Side-chain replacements in a minibinder against an Arthrobacter cupin domain

A loop leucine is the landmark of the site on this target, a cupin domain-containing protein from Arthrobacter. The site also takes in a short helix, neighboring strands and a loop holding another leucine. All structures and binding outcomes here are computed predictions, and none comes from an assay.

Target sequence: MSVKTAEWFSAPGLELEHQPIPAADVLAGNPGTAIRELEPLDGASVGIWEMTPGTATDTEAEEVFVVLSGKARIEFLDTGDFLDIAAGDVVRLRAGQRTAWTVTQTLRTVYFASE

Starting binder, a helical protein of 94 residues: SREESIRTWLRLADEAAERGELEQAANVYGYLAEMVGGDPERMRALLDRHVEAHREAGSEETAREQLEEAYERAEDDPAVQELIGEVLEEFLSQ

Initially, binder W9, V28 and Y31 gather around that leucine, target L27. Binder S5 and W9 hydrogen-bond to target E75, while binder R2, Q24, N27 and Q66 bond to the target's backbone. Each variant is made from, and compared with, the incumbent, the best design up to that point.

Binding-wise, the W9->V variant is predicted to be severely impaired. In the binder's first helix, W9 lies against target L27 and T55 and hydrogen-bonds to target E75. Valine yields no reliable model of the complex, plausibly because it has neither the reach nor a hydrogen-bond donor.

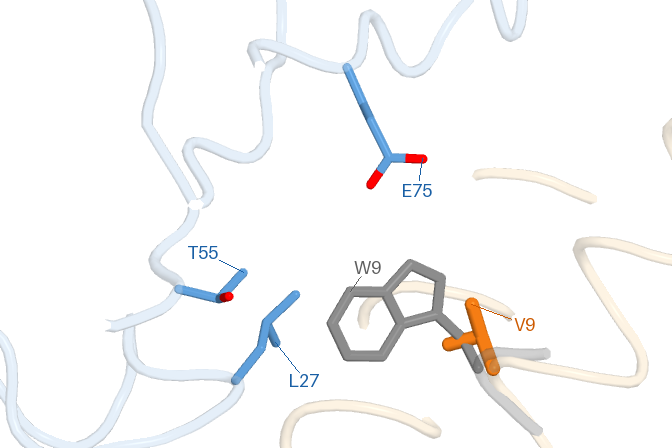
W9->V laid onto the earlier design's pose near target L27, T55 and E75, with the old side chain gray, the new one orange and target residues blue. In every panel, a dashed line is a polar contact in that particular model; the description keeps to bonds found in a majority of the models.

Variant V28->F, judged against the target, shows a predicted loss in affinity. V28, in the binder's second helix, touches target L27. With phenylalanine the binder cannot be placed with confidence, which suggests too little room for a ring.

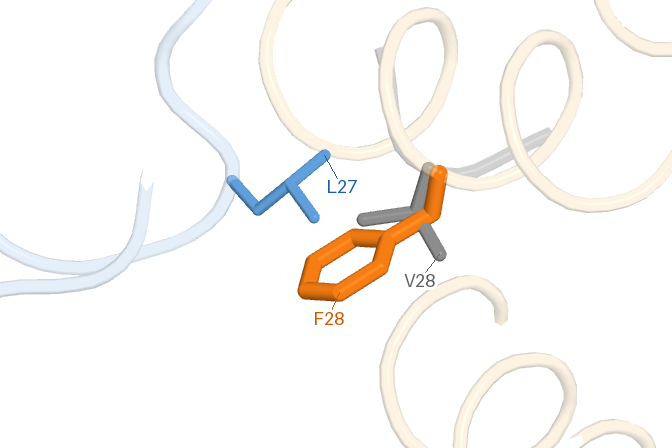
V28->F beside target L27.

For W9->Y, the computed call on binding is favorable. Tyrosine keeps the hydrogen bond to target E75 and rests against that residue, though tryptophan's contacts with target L27 and T55 lapse. Binder L12 now meets target A28, and binder R2 loses a backbone bond to target D78. A slimmer ring tipped with a hydroxyl may suit the carboxylate better. This variant becomes the incumbent.

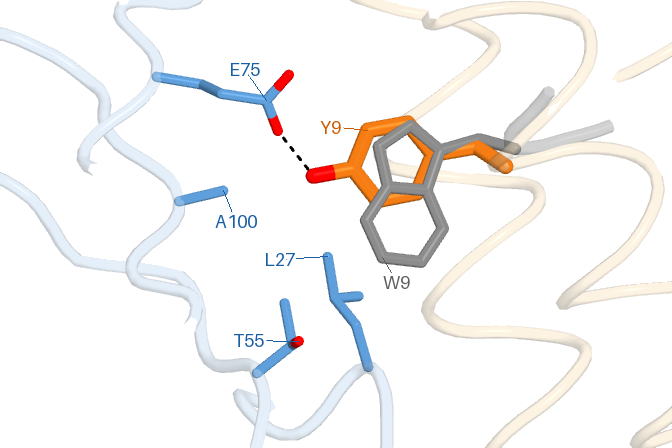
W9->Y with target L27, T55, E75 and A100.

With A53->L applied, modelled binding is enhanced. Neither residue makes lasting contact with the target from this position in the binder's third helix, although binder Q66 recovers the backbone bond to target A24 seen at the start. Leucine may steady the helical bundle, but the contacts offer no direct explanation. L53 is carried forward.

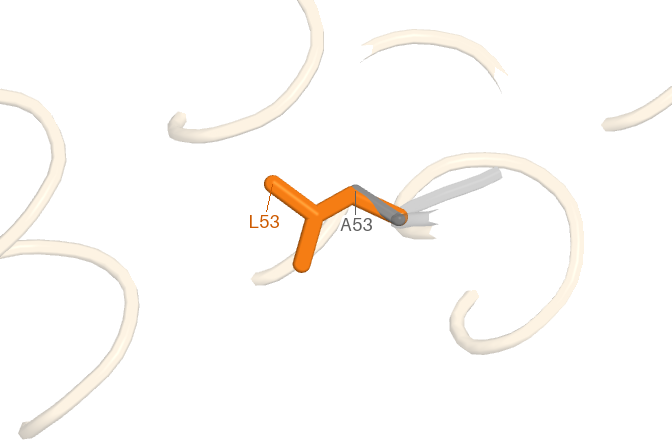
A53->L, with no target residue close enough to be drawn.

N27->R is expected to weaken the complex greatly. In the binder's second helix, N27 hydrogen-bonds to the backbone of target A23 and V26 and touches target A24, and arginine does the same. Its neighbors shift, however: binder Q24 trades its hold on target A28 and G29 for a backbone bond to target L27, and binder Q66 releases target A24. The longer side chain probably disturbs the fit along this loop.

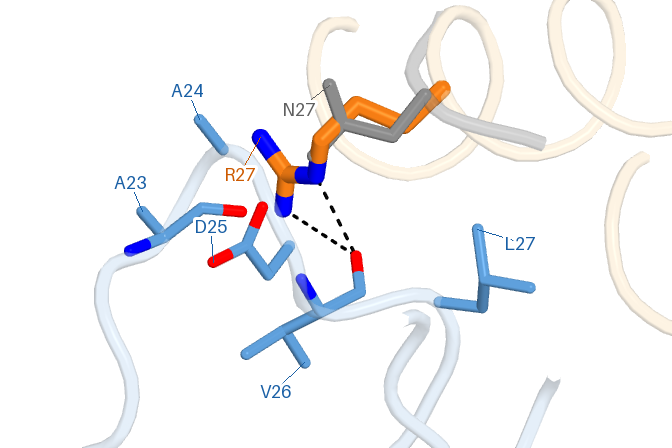
N27->R with target A23, A24, D25, V26 and L27.

Once R2->Y, S5->A, Y9->R and E23->D are combined, binding is expected to fall far below the incumbent's. Binder R2's backbone bonds to target L77, D78 and T79 give way to a glancing tyrosine contact, A5 cannot bond to target E75, and D23 loses a faint touch on target A23 and A24. Binder R9 forms a salt bridge with target E75 but leaves target L27, which Y9 touches in the incumbent. Even with another salt bridge, from binder E34 to target R98, charge pairing apparently fails to offset the losses. No single replacement can be blamed.

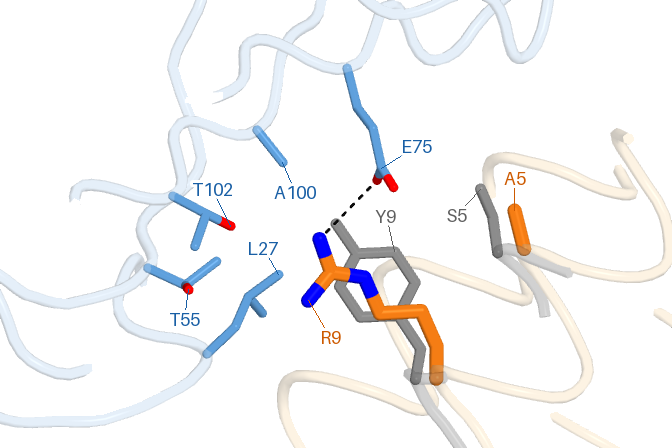
Y9->R and S5->A with target L27, T55, E75, A100 and T102.

The Q24->Y variant is predicted to be badly impaired in binding. From the binder's second helix, Q24 lies along target L27 and A28 and bonds to the backbone of target G29. Tyrosine touches only target V26, so a rigid ring seems unable to follow the loop as a flexible polar chain does.

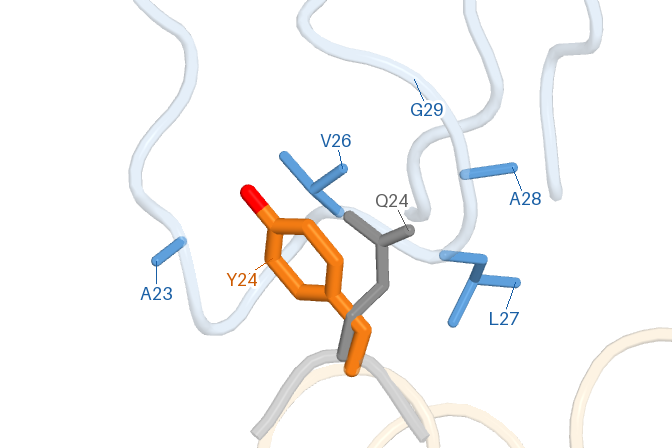
Q24->Y with target A23, V26, L27, A28 and G29.

The variant combining R2->L, S5->K, Y31->F and E34->F shows a large predicted loss in affinity. Binder F31 keeps tyrosine's contacts with target L27, T57, L77 and A100, and F34 only grazes target L77, as glutamate does. The visible changes lie in the first helix, where L2 gives up arginine's backbone bonds and K5 bonds to the backbone of target G80 instead of to target E75. These are plausible causes, though neither is isolated.

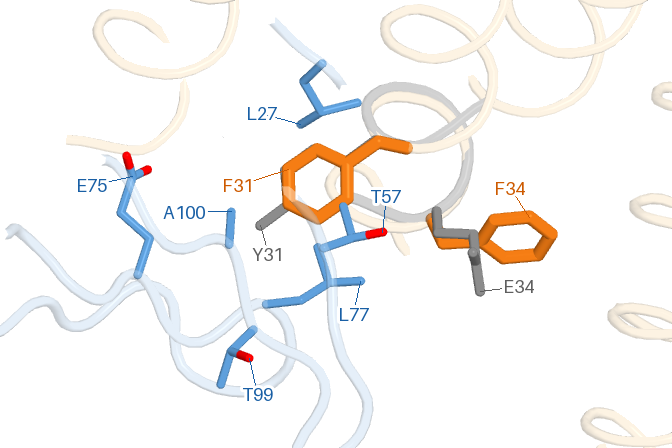
Y31->F and E34->F with target L27, T57, E75, L77, T99 and A100.

On S5->E, the computed verdict for binding is unfavorable. The binder's serine hydrogen-bonds to target E75, whereas glutamate sets a negative charge beside that carboxylate, presumably turning attraction into repulsion.

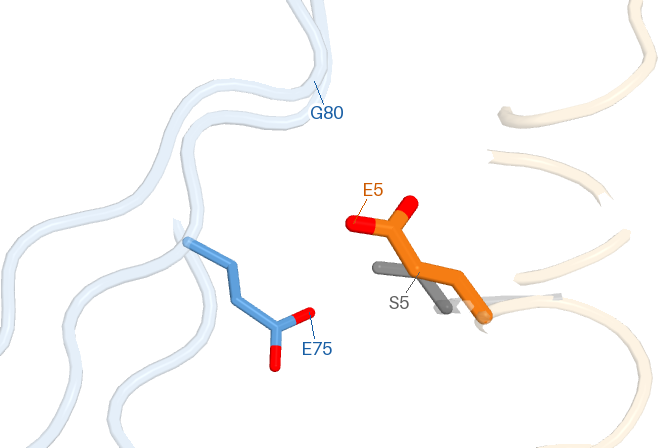
S5->E with target E75 and G80.

With Q24->K, Y31->W, E34->L and R73->Y applied, predicted binding is enhanced. Binder K24 keeps the backbone bond to target G29, adds a bond to target N30 and leans on target V26 rather than L27 and A28. Binder W31 retains tyrosine's partners and extends to target R98 and T99. Binder L34 settles against target L77 as binder M35 lets it go. In the binder's fourth helix, Y73 removes a positive charge from beside target R98, lies against target L77, D78 and R98, and hydrogen-bonds to D78. Broader packing and less repulsion probably help, but the credit belongs to the set, which passes whole into the new incumbent.

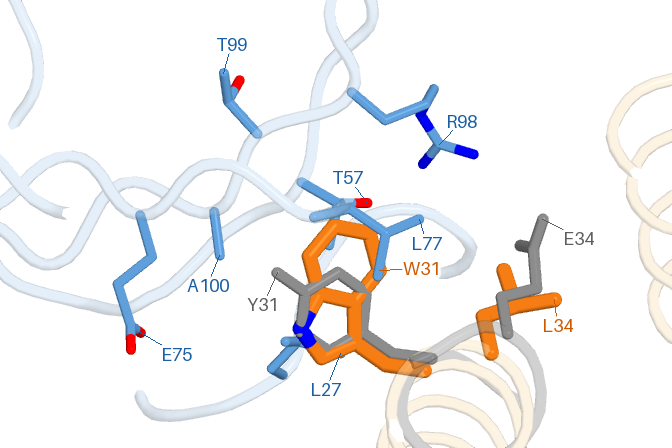
Y31->W and E34->L with target L27, T57, E75, L77, R98, T99 and A100.

Y73->L is expected to weaken the complex considerably. Leucine still reaches target R98 but loses target L77 and D78, hydrogen bond included, and binder W31 also slips off R98. Hydrophobicity alone appears insufficient here.

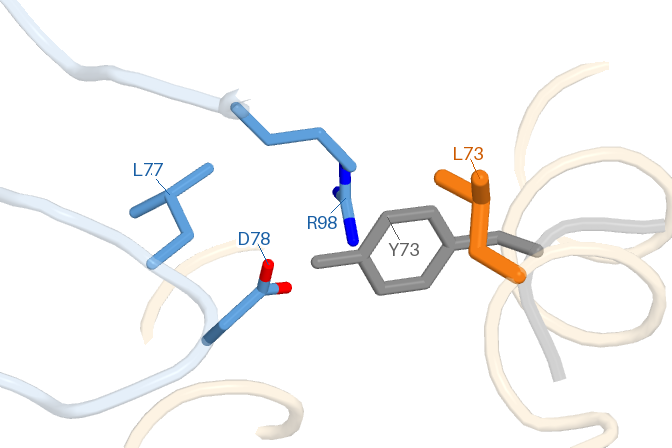
Y73->L with target L77, D78 and R98.

With Y9->S, binding is expected to drop steeply relative to the incumbent. Binder Y9 spans target L27 and E75, and serine leaves no dependable placement of the binder. It keeps a hydroxyl but, like valine, is probably too short to bridge the gap.

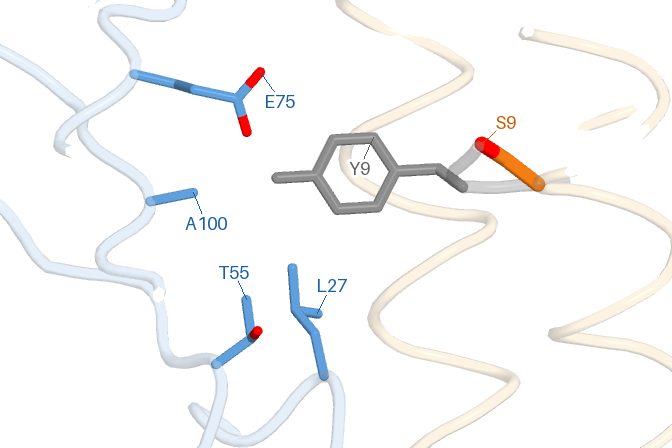
Y9->S laid onto the earlier design's pose near target L27, T55, E75 and A100.

In predicted binding, the V28->I variant is essentially unchanged. Isoleucine touches target L27 just as valine does, so the position seems to admit an extra methyl group, though not a phenyl ring. The incumbent keeps valine.

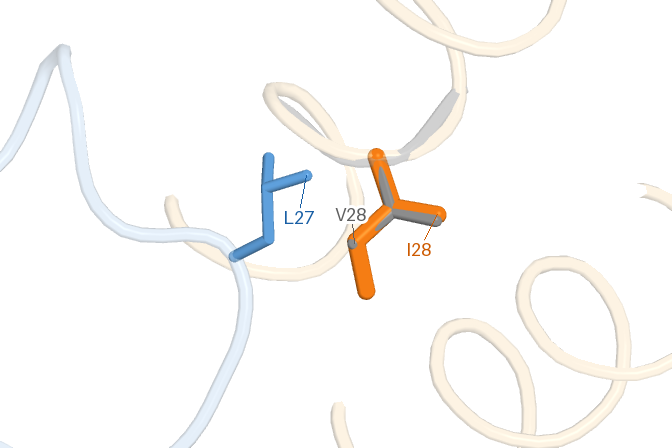
V28->I beside target L27.

Variant Y73->F brings a large loss in computed affinity. Only the hydroxyl is removed, yet phenylalanine holds no stable contact with target L77, D78 or R98. The hydrogen bond to target D78 may be what seats the ring.

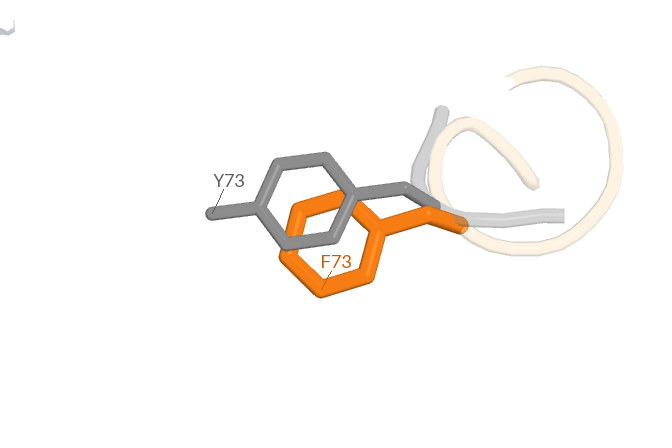
Y73->F, with the old binder laid onto the new pose and no target residue close enough to be drawn.

For E69->Q, the predicted effect on binding is strongly unfavorable. E69, in the binder's fourth helix, merely brushes target T59 and R98, yet the amide leaves no trustworthy model of the complex. Such faint contacts do not explain the result, although longer-range attraction to target R98 might contribute.

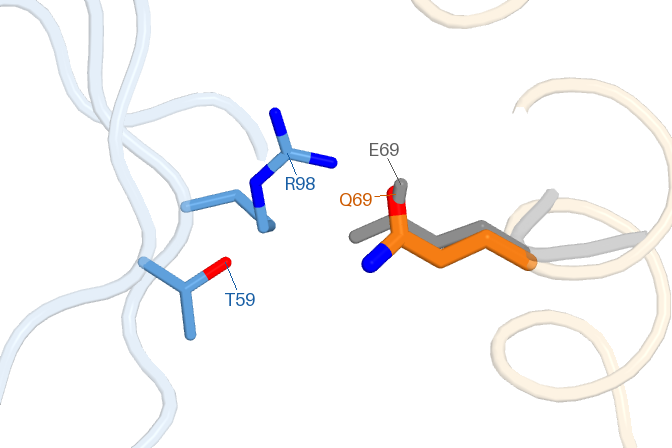
E69->Q laid onto the earlier design's pose near target T59 and R98.

With Y73->Q applied, modelled binding is sharply reduced. Glutamine keeps none of tyrosine's contacts, while binder W31 leaves target R98 and binder T62 leaves target A24. Together with the leucine and phenylalanine variants, this suggests that the position needs both a ring and a polar tip.

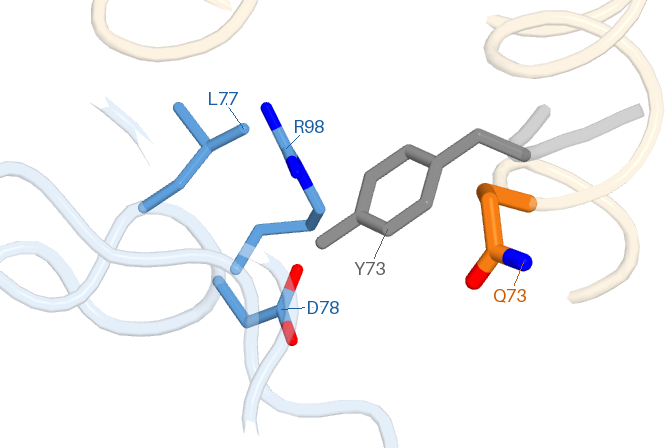
Y73->Q with target L77, D78 and R98.

The best design overall carries W9->Y, Q24->K, Y31->W, E34->L, A53->L and R73->Y. It is predicted to bind far better than the starting binder, with a confidently modelled interface.

Final sequence: SREESIRTYLRLADEAAERGELEKAANVYGWLALMVGGDPERMRALLDRHVELHREAGSEETAREQLEEAYEYAEDDPAVQELIGEVLEEFLSQ

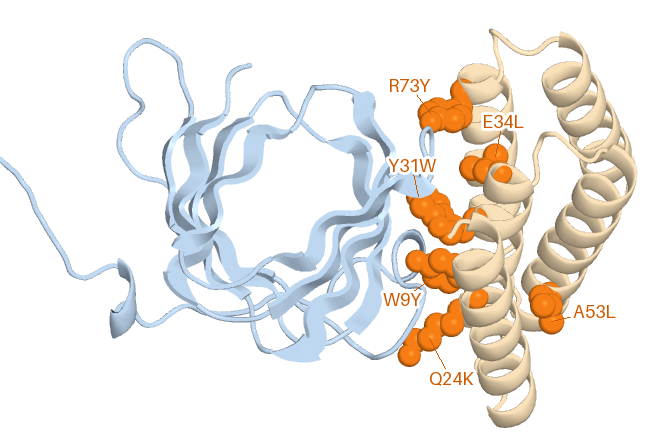
The whole final complex, with the target pale blue, the binder pale orange and side chains that differ from the start as orange spheres.

Against this target, the predictions favor aromatic side chains that both pack and donate a hydrogen bond: tyrosine at binder position 9, facing target L27 and E75, and at position 73, facing target L77, D78 and R98. Binder W31 and L34 cover the surface around target L77, and position 28 suits valine or isoleucine against target L27. Polar binder residues secure the edges, with R2 on the backbone of target L77, S5 on target E75, and K24, N27 and Q66 along target A23 to N30. K24, W31 and L34 are supported only as part of a set, while the preference for binder L53 and E69 lacks a clear contact explanation.

The predictions disfavor short side chains at binder position 9, tyrosine at 24, arginine at 27, phenylalanine at 28, an acid at 5 beside target E75, an amide in place of the acid at 69, and any substitute at 73 that gives up the ring or its hydroxyl.